# Design review: a nanobody against an Acetobacteraceae transglycosylase

The target is a transglycosylase SLT domain-containing protein from Acetobacteraceae, possibly just one domain of it.

Target sequence: MKINTYATLMAQTYGADAVAAAQAAGINPDTLAAFGQIESHFQNVGNTSSSAQGVWQVTDGTWNQYASELGLSAADRSDPVAQAKVASAIISDYASAVSRSTGAPATGTQVYGAYMFGTKAGAAIATESNASTPLSQYVSAKTLAANNMSGWTVGQYQQTVASRMGSGASEAVTS

Starting nanobody, numbered sequentially: QVQLQESGGGLVQPGGSLRLSCAASGTPISDLHMGWYRQAPGKERELVASIFIAGRTSYAESVEGRFTISRDNVKNTLYLQMNSLKPEDTAMYYCRDQRTESWGQGTQVTVSS

Here is the predicted structure of the unmutated complex.
């Protein structure tokens, strides 16, 4: 049973403003919610193993790059609404890259795969029709080991990510 | 993960040009949010140019109009074309994968007469 991650986002004090941020960026708010669920379970926290910060776990360099474009400051980085604006812009860029590679509207799991493994590998995983295909055909053994995915198939990957993302996983990211 | 190696630095007179290269391996450069940083003596590293995964670029105000970031997906290489160089551009230049926080080793640019 999928988690209703849109409802979980809307239960947050910043939820309505985060939905507005997704809409302003031209992305499905269900996708933003799915990313918030899989990245932090909607917790506005840091990360002990990287500079990742906030509900959407954006690293320092990525934050600075997108925040500059959006007119946001370093002080805004602790604000979940500003985090949602940056995350929505990131998701929009990856959705565009996936769609160009596949020729179809990108789904939440496809964009997450591109975010995890790069747009080429993510697109290949997204279009793989054989669920038994080893994930190692598209992703290096080192990367799979770092993510505790050694020996996984494409089907196992897709099902596990969809379960973790919840209700937004299979929806188109853009209209 | 991605490994990055800068090259192309050197000594140049004011008004001159250099092209820095950042060779990437382990991951296609088209999959990376990349930036060029510089660090002058006694200063912190500062972001001077960015290229987004979607292909658009941005620049620090101090270099806009003079520097151009680009990438060559066939050679898997990021470039920084630096024109109209000034003494204040003297720094160690680094490329960075913004998402994984991987850095190159750096290449020195010195602008002096």
């Amino acid at each position: 049973m999928k988690i209703n991650t849109y409802a979980t986002l809307m239960a947050q004090t910043y939820g309505a403003d985060a939905v507005a941020a997704a809409q302003a960026a031209g992305i499905n708010p269900d996708t933003l919610a799915a990313f918030g669920q899989i990245e932090s379970h909607f917790q506005n926290v840091g990360n002990t193993s990287s500079s990742a910060q906030g509900v959407w776990q954006v690293t320092d360099g990525t934050w600075n790059q997108y925040a500059s474009e959006l007119g946001l400051s370093a002080a805004d980085r602790s604000d979940p609404v500003a985090q949602a604006k940056v995350a929505s812009a990131i998701i929009s860029d990856y959705a565009s890259a996936v769609s160009r590679s596949t020729g179809a509207p990108a789904t939440g799991t496809q964009v997450y795969g591109a975010y995890m493994f790069g747009t080429k590998a993510g697109a290949a995983i997204a279009t793989e029709s054989n669920a038994s295909t080893p994930l190692s055909q598209y992703v290096s053994a080192k990367t799979l080991a770092a993510n505790n995915m050694s020996g996984w198939t494409v089907g196992q990957y897709q099902q596990t990510v969809a379960s973790r993302m919840g209700s937004g996983a299979s929806e188109a990211v853009t209209s | 993960q991605v490994q990055l190696q800068e090259s192309g630095g050197g000594l140049v007179q004011p008004g001159g040009s250099l092209r820095l290269s950042c060779a990437a391996s382990g991951t296609p450069i088209s999959d990376l949010h990349m930036g060029w940083y510089r660090q002058a003596p006694g200063k912190e590293r500062e972001l001077v140019a960015s290229i987004f995964i979607a292909g658009r670029t941005s620049y620090a105000e101090s270099v806009e109009g003079r520097f151009t970031i680009s990438r060559d997906n066939v050679k898997n290489t990021l470039y920084l074309q630096m024109n109209s160089l000034k003494p204040e551009d003297t720094a160690m230049y680094y490329c960075r994968d913004q998402r994984t926080e991987s850095w190159g080793q750096g290449t020195q640019v010195t602008v002096s007469s």

Nothing here has been tested at the bench; all structures and effects on binding are computed predictions.

## 1. Glu101 to Asp

The binder's Glu101, in CDR3, hydrogen-bonds to target Ser51 and rests against Ser51 and Thr59, both in loops. Carrying Asp101, the binder is predicted to bind better than the parent sequence, the best design so far.

Asp101 keeps a bond to Ser51, though it sits near the target's like-charged Asp60. Binder Tyr37 and Leu47 now reach target Asn64, and binder His33 meets target Gln65. The shorter side chain may let the binder seat more closely. The mutation is carried forward.

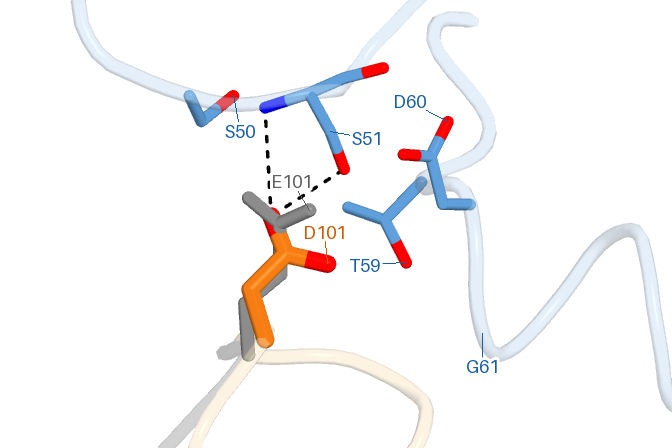
Glu101 to Asp beside target Ser51, Thr59 and Asp60, with the old side chain gray, the new one orange and the target blue. Throughout, dashed lines are the polar contacts of just the one model drawn; the description keeps to bonds found in a majority of the models.

## 2. Ile51 to Val

Ile51, in CDR2, bonds to target Gln65 through its backbone. Judged against the parent sequence, the Val51 variant's predicted hold is neither firmer nor looser.

Valine makes the same bond, which probably explains why a smaller side chain matters so little. Ile51 stays.

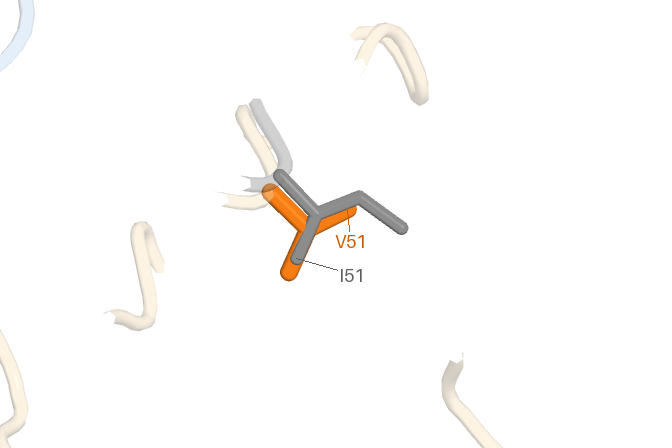
Ile51 to Val, with no target residue near enough to be drawn.

## 3. Ser30 to Asp and Met34 to Ile

In CDR1, Ser30 has no lasting target contact, while Met34 grazes target Gln65. With both mutations, predicted binding improves.

Asp30 forms a salt bridge with target Lys120, and Ile34 still only brushes Gln65. Binder His33 trades its Gln65 contact for a hydrogen bond to target Tyr94, and binder Ala54 meets target Asp93. The new charge pair is the likeliest cause, but neither mutation is tested alone. Both are kept.

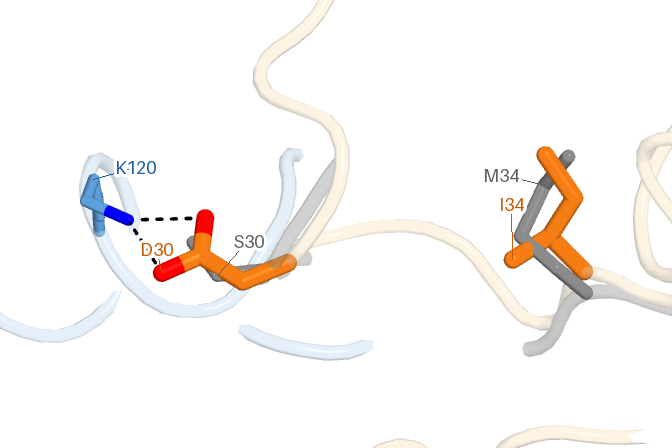
Ser30 to Asp and Met34 to Ile, shown with target Lys120.

## 4. Asp31 to Gln and Asp101 to Thr

Asp31, in CDR1, lies against target Gly118 and bonds to the Thr119 backbone. Asp101 bonds to target Ser51 and the Gly61 backbone. This double variant is predicted to underperform the parent sequence by a wide margin.

It settles into no reliable pose, so its contacts cannot be read. Removing two hydrogen-bonding carboxylates may be responsible, though this step cannot separate them. Both mutations are dropped.

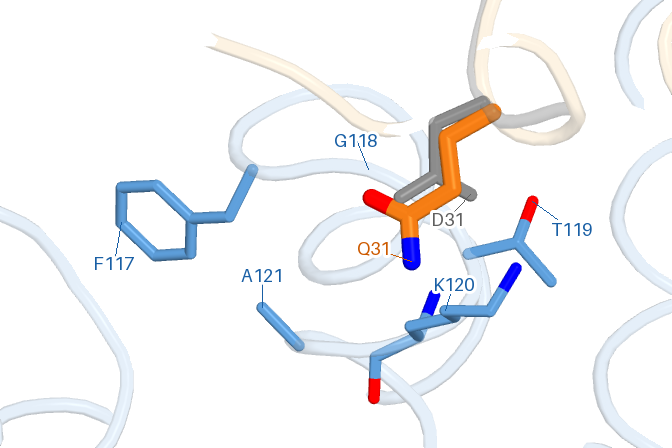
Asp31 to Gln, overlaid on the earlier design's pose, near target Gly118, Thr119 and Lys120.

## 5. Asp101 to Thr

This step changes only Asp101, the partner of target Ser51 and Gly61. Carrying Thr101, the binder is expected to bind far worse than the parent sequence.

Threonine makes no stable contact. Binder Gln98 loses its Gly61 contact and a backbone bond to target Thr62, and binder Tyr37 releases target Asn64, although other binder residues gain contacts with target Gln65. The carboxylate seems to anchor CDR3, and its loss could alone account for step 4. Asp101 stays.

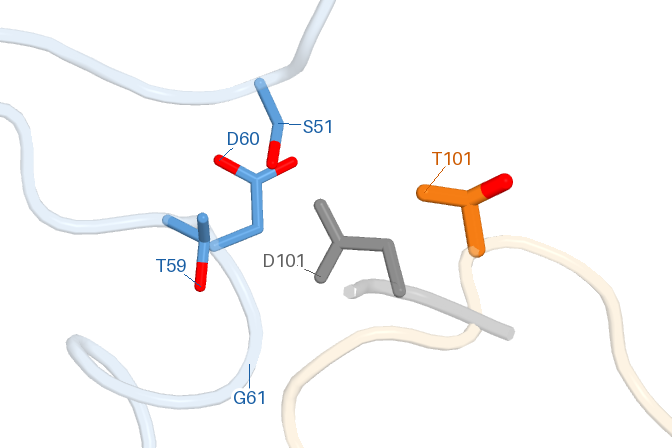
Asp101 to Thr near target Ser51, Asp60 and Gly61.

## 6. Asp101 to Lys

Besides making its hydrogen bonds, Asp101 lies close to the negative charge of target Asp60. Against the parent sequence, the Lys101 variant's modelled hold is much looser.

Lysine merely leans on Ser51, forming no salt bridge with Asp60, and binder Arg99 loses its backbone bond to target Thr59. Accepting hydrogen bonds apparently matters more here than complementing the nearby charge. The mutation is discarded.

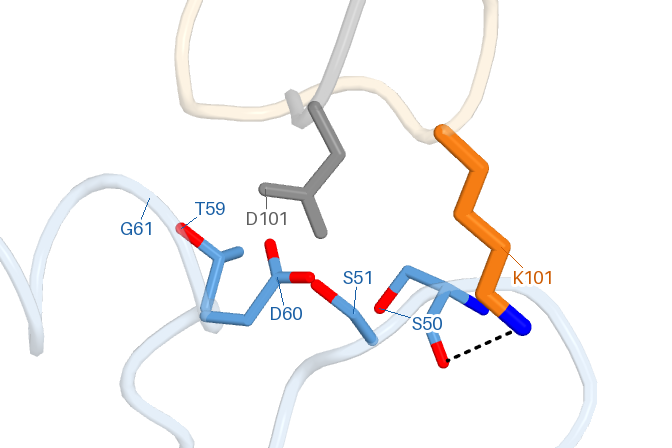
Asp101 to Lys near target Ser51, Thr59 and Asp60.

## 7. His33 to Asn

His33, in CDR1, hydrogen-bonds to target Thr62 and Tyr94 and presses against Tyr94. With asparagine here, computed binding improves.

Asn33 gives up those contacts and rests on target Gln65, while binder Arg96 reaches target Gly61. Lost hydrogen bonds do not explain a gain; perhaps a smaller residue fits more easily against these helices. Asn33 joins the parent sequence.

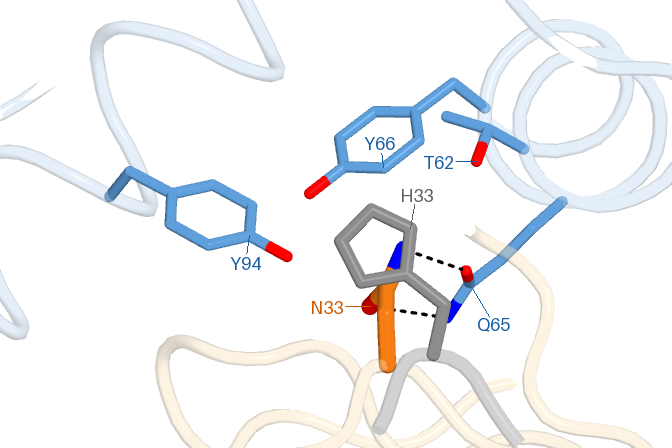
His33 to Asn among target Thr62, Gln65, Tyr66 and Tyr94.

## 8. Phe52 to Gly

Phe52, in CDR2, covers Gln65, Tyr66 and Glu69 on a target helix. The Gly52 variant is predicted to fall far short of the parent sequence.

Glycine scarcely reaches Gln65, and the binder shifts. Its Ser50 and Ile51 lose Gln65, and its Ala54 leaves target Asp93. The ring probably supplies a broad surface that holds the rest of CDR2 in place. Phe52 stays.

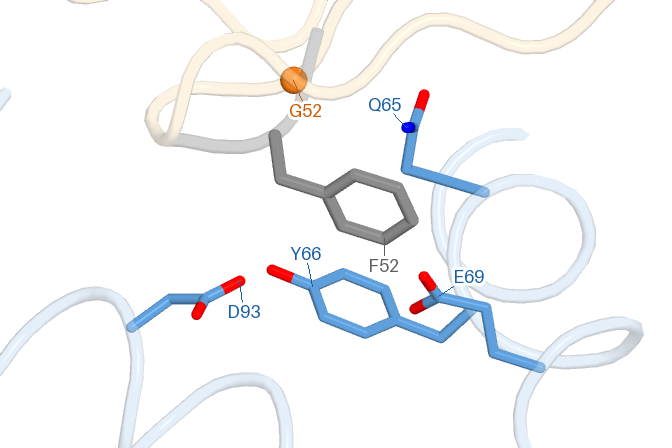
Phe52 to Gly opposite target Gln65, Tyr66 and Glu69.

## 9. Ser50 to Asn

The binder's Ser50, in CDR2, sits against target Gln65. Carrying Asn50, the binder is predicted to bind worse than the parent sequence.

Asparagine still touches Gln65. Binder Leu47 and Ala54 pick up target Asn64 and Arg100 respectively, but binder Arg56 no longer lies against target Glu69. The extra bulk may nudge CDR2, though the contacts give no clear answer. The mutation is dropped.

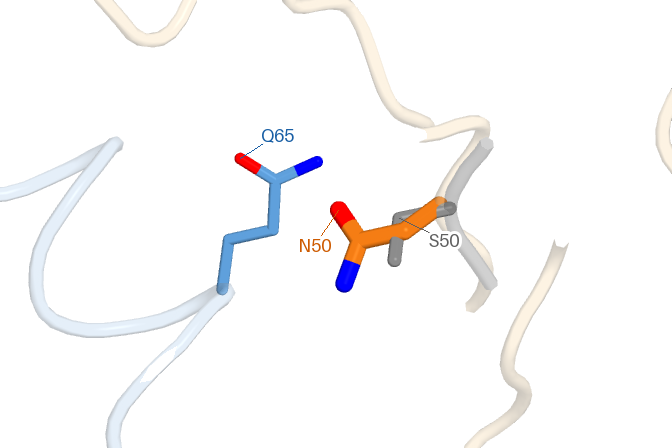
Binder Ser50 to Asn beside target Gln65.

## 10. Ile53 to Leu and Arg96 to Thr

Ile53, in CDR2, nestles against target Asp93, Tyr94 and Thr119, and Arg96, in CDR3, touches target Gly61. Judged against the parent sequence, this variant's predicted hold is far looser.

Leu53 retains only Tyr94, and Thr96 has no steady partner. Binder Ile51 and Ala54 also lose their contacts with target Gln65 and Asp93. Altered branching at 53, shorter reach at 96, or both could be responsible. Neither is kept.

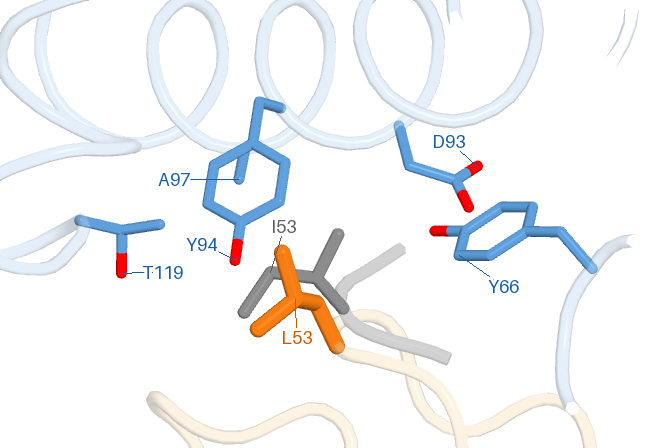
Ile53 to Leu near target Asp93, Tyr94 and Thr119.

## 11. Phe52 to Lys

The Phe52 ring spans target Gln65, Tyr66 and the acidic Glu69. With lysine in its place, predicted binding suffers severely.

Lys52 touches Gln65 and Tyr66, bonds to the Gln65 backbone and forms a salt bridge with Glu69. However, binder Arg56 stops resting on Glu69, and binder Asp101 exchanges its bond to target Gly61 for one to the Ser51 backbone. Together with step 8, this suggests a need for a broad, rigid ring that added polar contacts cannot replace. Phe52 remains.

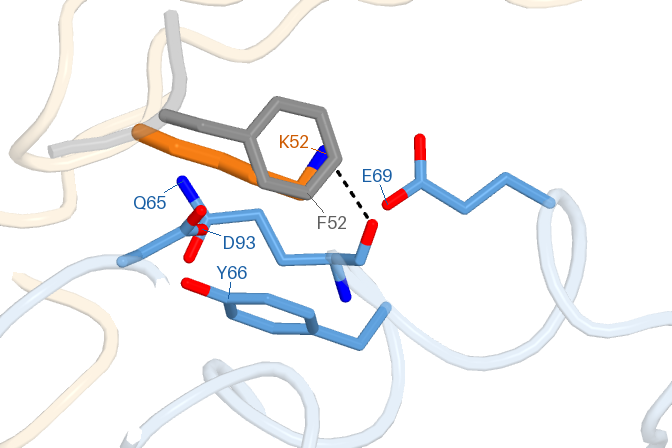
Phe52 to Lys opposite target Gln65, Tyr66 and Glu69.

## 12. Asn33 to Gly and Gln98 to Glu

Asn33 rests on target Gln65. Gln98, in CDR3, bonds through its backbone to target Thr59 and Thr62 and lies against Gly61 and Gln65. This variant roughly matches the parent sequence in predicted binding.

Gly33 only skims Gln65, while Glu98 preserves the glutamine's contacts, plausibly because their shapes are alike. Both positions look tolerant of these changes, unless the effects cancel. The parent sequence is unchanged.

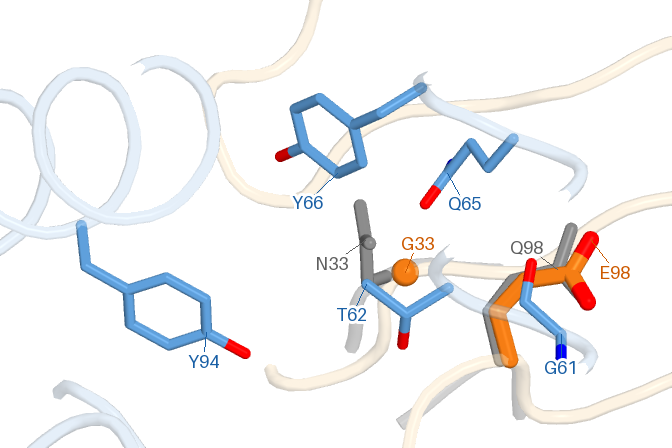
Gln98 to Glu and Asn33 to Gly near target Gly61, Thr62 and Gln65.

## 13. Gln98 to His and Asp101 to Ser

Both residues hold CDR3 against the target, Gln98 chiefly at Thr59, Gly61 and Thr62, and Asp101 at Ser51 and Gly61. Carrying both mutations, the binder is predicted to bind far worse than the parent sequence.

His98 keeps the Thr59 bond but only leans on Thr62, and Ser101 finds no lasting partner. Losing the carboxylate again may be enough, so histidine's share is unknown. Both are dropped.

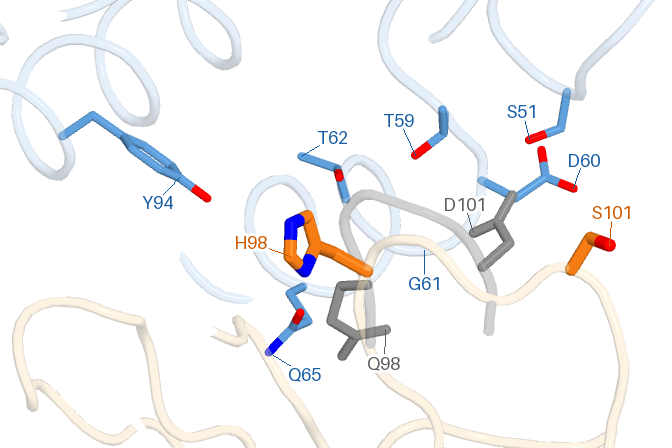
Gln98 to His and Asp101 to Ser near target Ser51, Thr59, Gly61 and Thr62.

## 14. Asp31 to Ser and Gln98 to Glu

Asp31 now touches target Gly118 and Thr119, bonding to both the backbone and side chain of Thr119. Gln98 lies along target Thr59, Gly61, Thr62 and Gln65. Compared with the parent sequence, this variant's computed hold is much looser.

Ser31 keeps Gly118 and the side-chain bond but loses the Thr119 backbone, while Glu98 loses only Gln65. Since Glu98 appears tolerated in step 12, suspicion falls on Ser31, although it is never tested alone. Neither is kept.

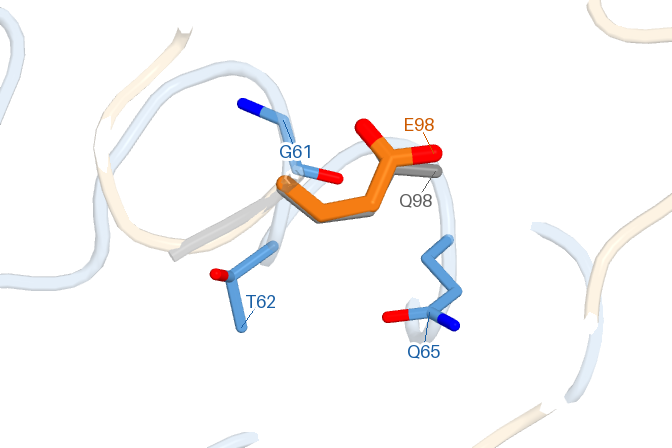
Gln98 to Glu beside target Gly61, Thr62 and Gln65.

## 15. Arg99 to Gln

Arg99, in CDR3, lies against target Tyr115, bonds to the backbones of Tyr115 and Met116, and reaches target Thr59 through its own backbone. With glutamine here, predicted binding is essentially unaffected.

Gln99 replaces the Met116 bond with one to target Tyr94 and keeps the rest. Hydrogen bonding seems to matter more than positive charge. Arg99 stays.

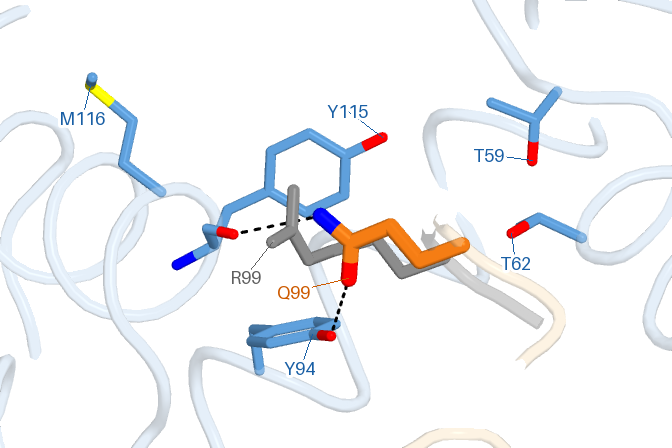
Arg99 to Gln among target Thr59, Tyr94, Tyr115 and Met116.

## The resulting design and what the target wants

The best design comes from step 7 and carries Ser30 to Asp, His33 to Asn, Met34 to Ile and Glu101 to Asp. It is predicted to bind far better than the starting nanobody, with a confidently modelled interface.

Final sequence: QVQLQESGGGLVQPGGSLRLSCAASGTPIDDLNIGWYRQAPGKERELVASIFIAGRTSYAESVEGRFTISRDNVKNTLYLQMNSLKPEDTAMYYCRDQRTDSWGQGTQVTVSS

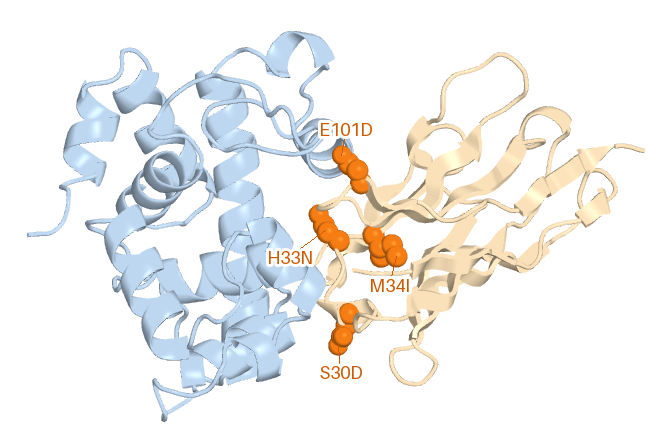
The final complex, with the target pale blue, the binder pale orange and side chains that differ from the start as orange spheres.

The predictions most clearly favor two binder anchors: a short carboxylate at 101 for target Ser51 and Gly61, and phenylalanine at 52 over target Gln65, Tyr66 and Glu69. They also favor the compact Asn33 over histidine, and Ser50 over asparagine. Paired mutations give weaker support to Asp30 opposite target Lys120, Asp31 at target Thr119, and retaining Ile53 and Arg96. Binder Arg56 bridges target Glu69 and Asp93 but is untested.

Similar side chains appear acceptable at binder positions 51, 98 and 99, where backbone bonds persist. The predictions argue against removing the acid at 101, even with target Asp60 nearby, and against trading the ring at 52 for glycine or a salt-bridging lysine.